Client: A phenylalanine on one of the target's helices sits at the heart of this site. The target is pyridoxamine 5'-phosphate oxidase from Methanomethylovorans, and the design is an 81-residue minibinder.

Target sequence: MHEHEKEIEDLIGSIMAAELLAVLATKAPEYPYTNLVAFAATEDLKRLLFVTTRSTRKYLYLISDNRASLLIDNRSNSFIDFRDAVAINATGRVREADRENYSRLGDIYLRKHPYLRGFFSSDSSALMCMDVEKYIIVRDFQNVVELDM

Starting binder: MKLNYKPTSEKVKKAVKKLGENLKSFEVGDKVVVYSDEKEELVAFYAETEEIVAEISGVSREGMGGVSDKEFKLFLYMNFV

How do they meet?

Consultant: The structures and binding effects are all model predictions, so experiments might show something different. That phenylalanine is target F119, surrounded by binder I56, V59, F75, N79 and F80. Binder M78 lies against a nonpolar patch of target L21, L36, V37 and A38, and binder M64 rests on target Y115. Hydrogen bonds involving backbone atoms tie the binder to target T53, S55, R57, K58 and S124.

Client: The first trial makes K31L in the binder's second strand and I56V in its fourth. What happens?

Consultant: Predicted affinity falls sharply, and the starting design remains the incumbent. Binder K31 hydrogen-bonds to the backbone of target S55, while binder I56 covers target G118, F119 and S122. Leucine's side chain cannot donate that bond, and valine is shorter than isoleucine. The variant has no reliable placement on the target, however, and neither replacement can be singled out.

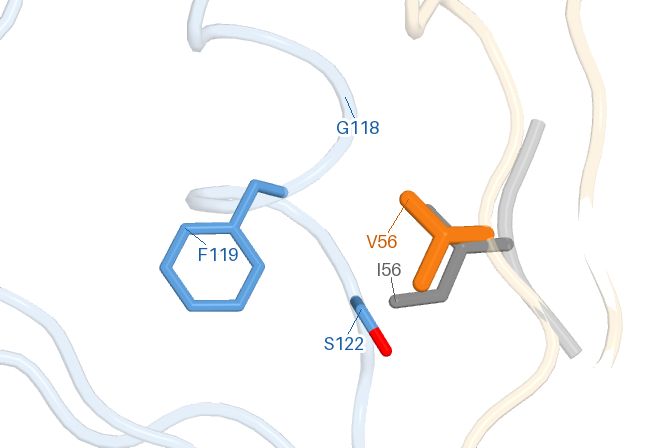
Binder I56V beside target G118, F119 and S122, with the old side chain gray, the new one orange and the target's residues blue. Dashes in these pictures mark polar contacts in a single prediction; the text follows the consensus of the predictions, so the two can differ.

Client: What about I56E with F80L, in the second helix?

Consultant: The pair is strongly disfavored by the calculation. Both original side chains touch target F119, and binder F80 also meets target T53. No dependable complex emerges, but a charge beside the target's ring, combined with a smaller hydrophobic neighbor, plausibly makes that ring harder to bury.

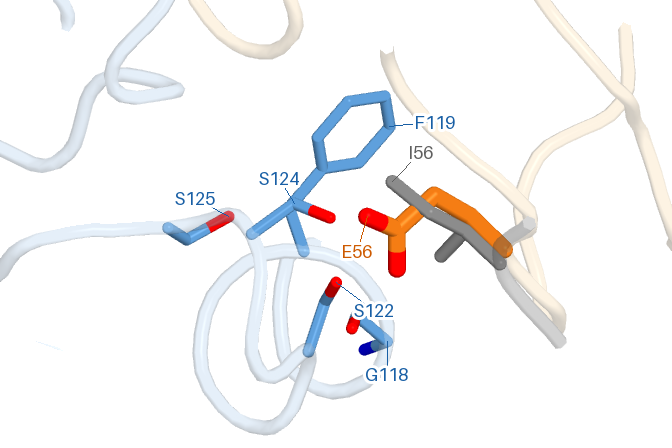
Binder I56E, laid onto the earlier design's pose, near target G118, F119, S122 and S124.

Client: And F75L with N79D, both in that helix?

Consultant: They are predicted to be very damaging. In the incumbent, binder F75 leans on target L116 and F119, while binder N79 touches F119 and makes a backbone hydrogen bond to target T53. The new contacts are too uncertain to describe, though aspartate may be costly to strip of water in such nonpolar surroundings.

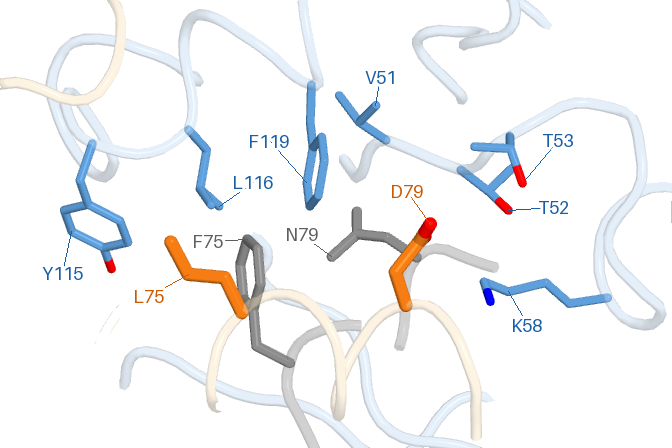
Binder N79D and F75L with target V51, T53, L116 and F119.

Client: Suppose I56V is paired with G58E, in the loop after the fourth strand.

Consultant: Predicted affinity rises, and both replacements enter the incumbent. Binder V56 stays against target G118 and F119, with less contact at S122. Binder G58 only grazed target G118, and the glutamate only grazes R117 and G118, so the contacts do not explain the gain, although attraction to the arginine may help. Since valine is acceptable here, suspicion for the first trial shifts toward K31L.

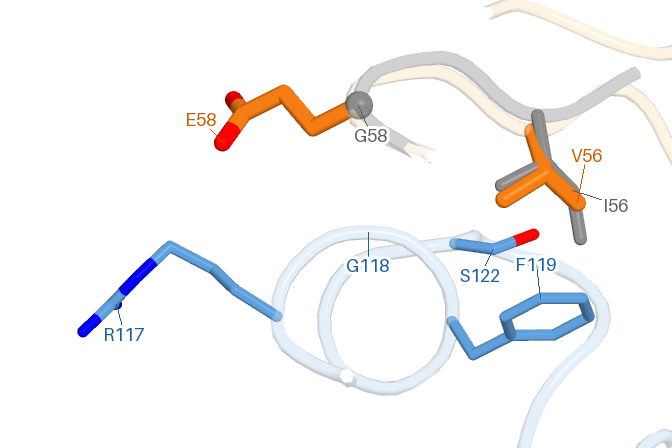
Binder I56V and G58E beside target R117, G118, F119 and S122.

Client: How do F75W and L76T fare in the second helix?

Consultant: Predicted affinity decreases greatly, so neither is kept. Binder W75 retains target L116 but loses F119, and binder T76 gives up the leucine's faint touch on that ring. Binder V59 loses it too, suggesting that the pair disturbs the whole cluster around target F119.

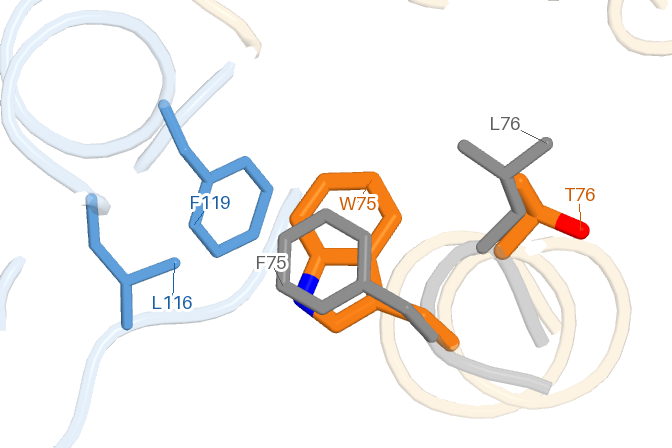
Binder F75W and L76T next to target L116 and F119.

Client: What comes of L74F and N79F, along the same helix?

Consultant: The calculation favors them, and this becomes the incumbent. Binder L74 had no consistent partner, whereas F74 reaches target L21 and L36. Binder F79 preserves the asparagine's contacts with target T53 and F119, adds a backbone-to-backbone bond with T53, and extends to target V51 and L116. Binder L42 also gains contact with target F119 as binder F75 loses it. Both new rings probably bury more nonpolar surface, but their shares cannot be separated.

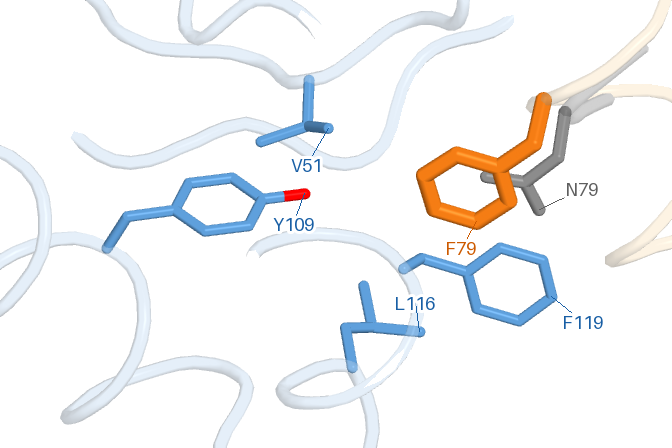
Binder N79F among target V51, Y109, L116 and F119.

Client: What does S57K in the fourth strand do alongside M78L in the second helix?

Consultant: The pair is predicted to be tolerated, with no real gain, and is not carried forward. Binder position 57 merely brushes target G118 either way. Leucine at binder position 78 keeps target L36 and the backbone bond to K58, but loses V37. Binder M64 leaves target Y115, and binder V81 switches its backbone bond from target R57 to K58. These edges appear to have some give.

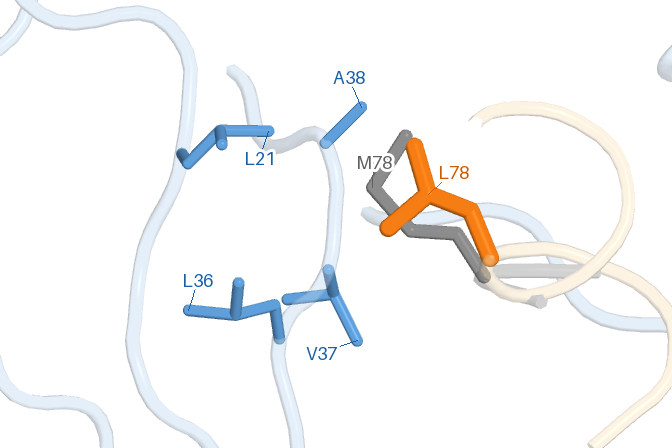
Binder M78L against target L21, L36, V37 and A38.

Client: And enlarging neighboring rings, with F79W and F80Y?

Consultant: Predicted affinity falls steeply, and the incumbent stands. Both positions keep their partners, and binder W79 even adds a hydrogen bond to target S125, but binder V56 loses target F119. Crowding is a possible cause, though the contacts hardly account for so large a drop.

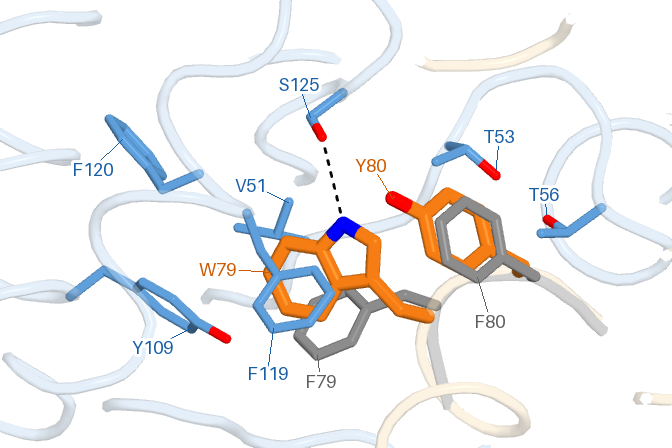
Binder F79W and F80Y with target V51, T53, F119 and S125.

Client: What if V56W comes with F79S?

Consultant: That is heavily disfavored by the calculation. Binder W56 trades target G118 for T53 and hydrogen-bonds to target S122 and S124. Binder S79 still meets target T53 and F119 but no longer reaches V51 or L116. Binder L42 and V59 also come off target F119, and binder V53 loses its bond to target S124. New polar contacts seem poor compensation for the lost packing.

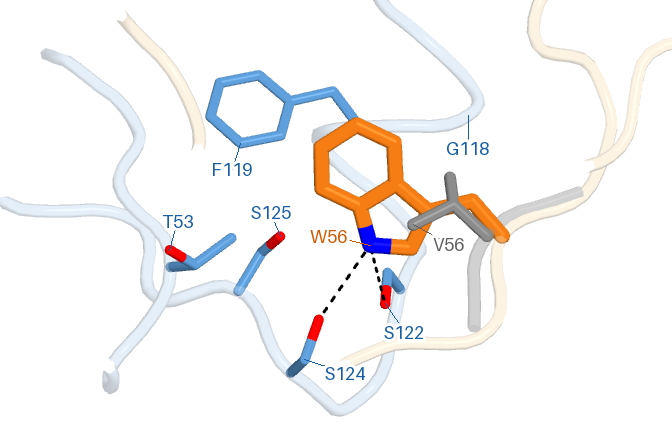
Binder V56W near target T53, F119, S122 and S124.

Client: How about reverting the loop with E58G while making M78A?

Consultant: There is a large decrease in predicted affinity, so both are dropped. Binder A78 keeps the backbone bond to target K58 but lacks the methionine's reach to target L36 and V37. Binder position 58 stays at the fringe, now brushing target Y115 and G118. Uncovering the nonpolar patch probably hurts, though removing the glutamate may contribute.

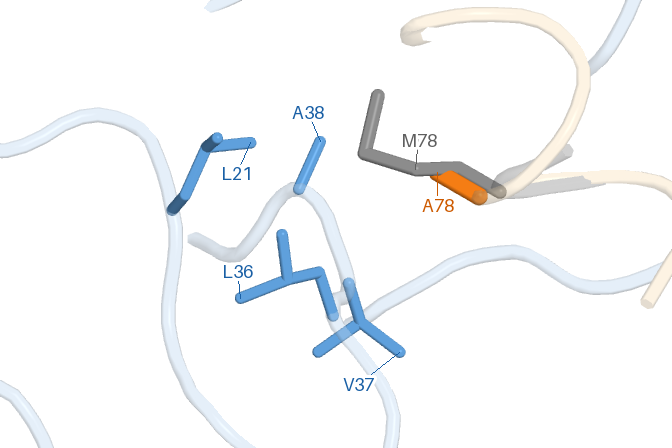
Binder M78A facing target L21, L36, V37 and A38.

Client: What is the verdict on E58Y with F79V?

Consultant: They are predicted to be severely damaging, and the incumbent is unchanged. The variant finds no convincing position on the target. Binder E58 only skims target R117 and G118, while binder F79 spans target V51, L116 and F119, so my inference is that valine leaves too much of that space empty.

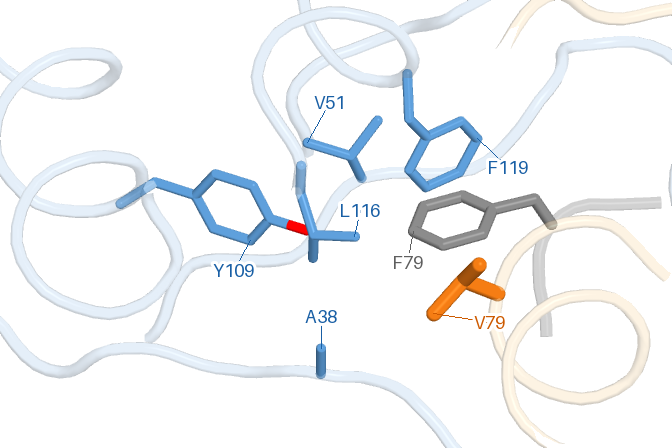
Binder F79V amid target V51, Y109, L116 and F119.

Client: And F75T with F79P?

Consultant: Predicted affinity again falls a long way, with no trustworthy new contacts to inspect. The pair removes binder F75 from target Y115 and L116, along with the ring of binder F79. Proline also lacks a backbone amide hydrogen and may distort the helix where it bonds to target T53.

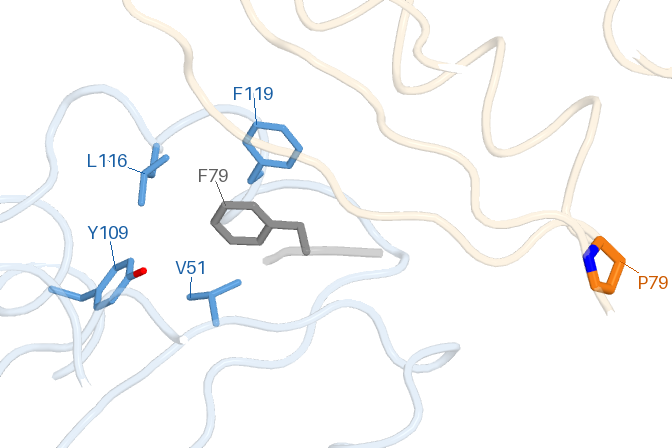
Binder F79P, laid onto the earlier design's pose, with target V51, Y109, L116 and F119.

Client: Back in the strands, what follows from K31Y and V53A?

Consultant: The calculation strongly disfavors them, and neither is adopted. In the incumbent, binder K31 lightly touches target S55, while binder V53 rests on S55 and makes a backbone bond to target S124. The variant's docking is unresolved. Alanine suits strands less well than valine, and tyrosine adds bulk, so either could unsettle this edge.

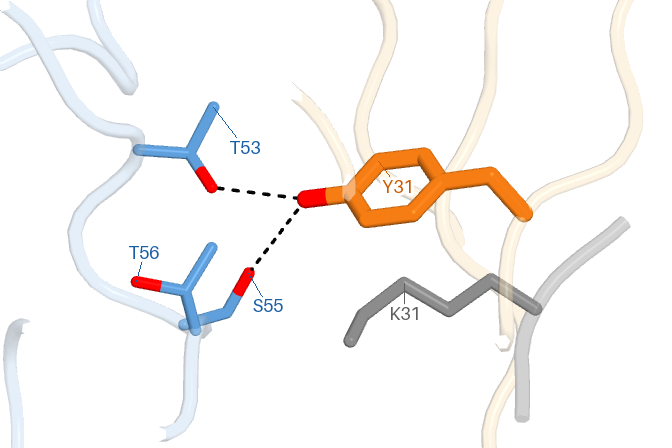
Binder K31Y beside target T53, S55 and T56.

Client: How do the loop replacements E58P and V59F compare?

Consultant: Predicted affinity decreases, so the incumbent stays. Binder P58 sits more firmly on target G118 than the glutamate did, and binder F59 meets target F119 as valine did. However, binder L42 loses target F119 and binder F79 loses target V51. A stiffer, bulkier loop may displace its neighbors.

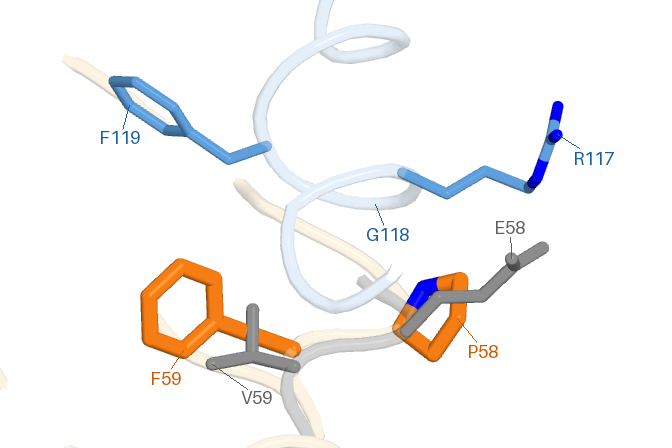
Binder E58P and V59F by target R117, G118 and F119.

Client: What about G63E in that loop, with F75I in the second helix?

Consultant: The pair is predicted to be advantageous and joins the incumbent. Binder G63 only brushed target Y115, but E63 forms a salt bridge with target R117, and binder E58 now forms one too. Binder I75 just grazes target L116 and F119, where the phenylalanine lay against Y115 and L116. Charge pairing is the likelier source of the gain, though no variant isolates it.

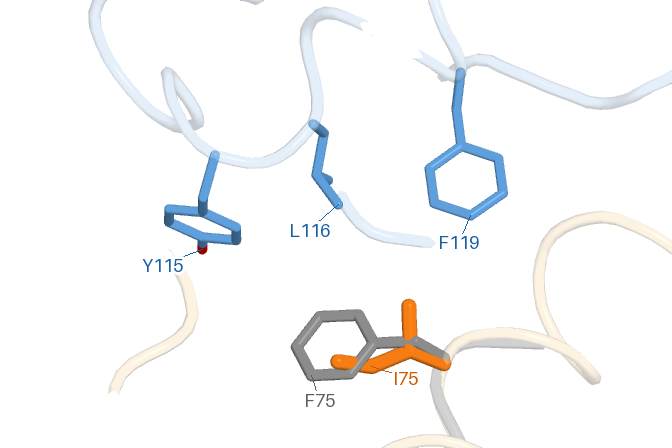
Binder F75I near target Y115, L116 and F119.

Client: And S57N with V81A, at the binder's C-terminus?

Consultant: Predicted affinity is about level, and the incumbent is retained. Binder position 57 remains marginal to target G118. The backbone bond from binder position 81 moves from target R57 to K58, and binder K31 settles against target S55. Side-chain identity may matter little where contact is faint or runs through the backbone.

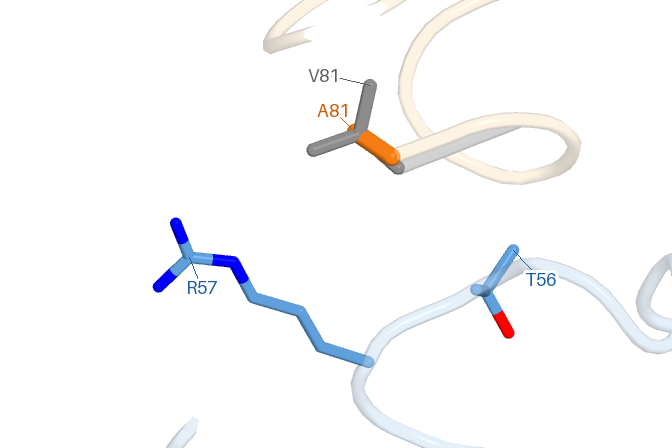
Binder V81A alongside target T56 and R57.

Client: What happens with V59I and F79Y?

Consultant: Predicted affinity falls, and the pair is set aside. Binder I59 keeps target F119 and adds G118. Binder Y79 hydrogen-bonds to target S125 and the backbone of F119, but leaves V51 and L116 for T52 and T53. Binder V53 loses its bond to target S124, and binder M78 loses target V37. Satisfying the hydroxyl may draw the ring out of its nonpolar seat.

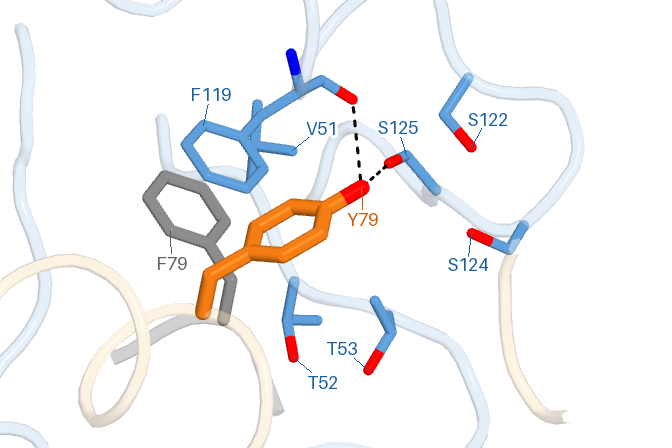
Binder F79Y among target V51, T52, T53, F119 and S125.

Client: Which design comes out best overall?

Consultant: The one carrying I56V, G58E, G63E, L74F, F75I and N79F, which the calculation favors far above the start, with a confidently modelled interface.

Final binder: MKLNYKPTSEKVKKAVKKLGENLKSFEVGDKVVVYSDEKEELVAFYAETEEIVAEVSEVSREEMGGVSDKEFKFILYMFFV

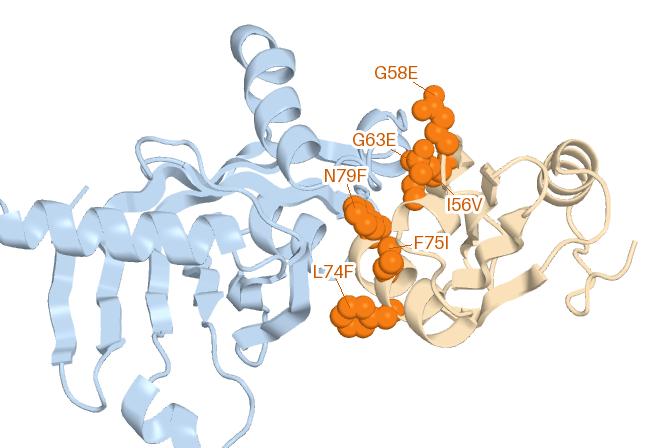
The whole final complex, with the target pale blue, the binder pale orange and side chains that differ from the start as orange spheres.

Client: So what does this target want from a binder?

Consultant: The predictions favor a nonpolar enclosure for target F119, built from binder L42, V56, V59, L76, F79 and F80. Phenylalanine looks best suited to binder position 79, reaching target V51 and L116 while its backbone bonds to target T53. Binder F74 and M78 supply sizeable hydrophobic side chains for the patch around target L21 and L36, and binder E58 and E63 supply negative charge for target R117. Binder K31 and V53 are worth preserving beside target S55, while binder positions 57 and 81 appear more forgiving.

Because replacements came in pairs, individual preferences remain inferences. The predictions argue against charge at binder positions 56 and 79, cutting position 78 down to alanine, adding bulk around target F119, and trading the fit of binder F79 for an extra hydrogen bond.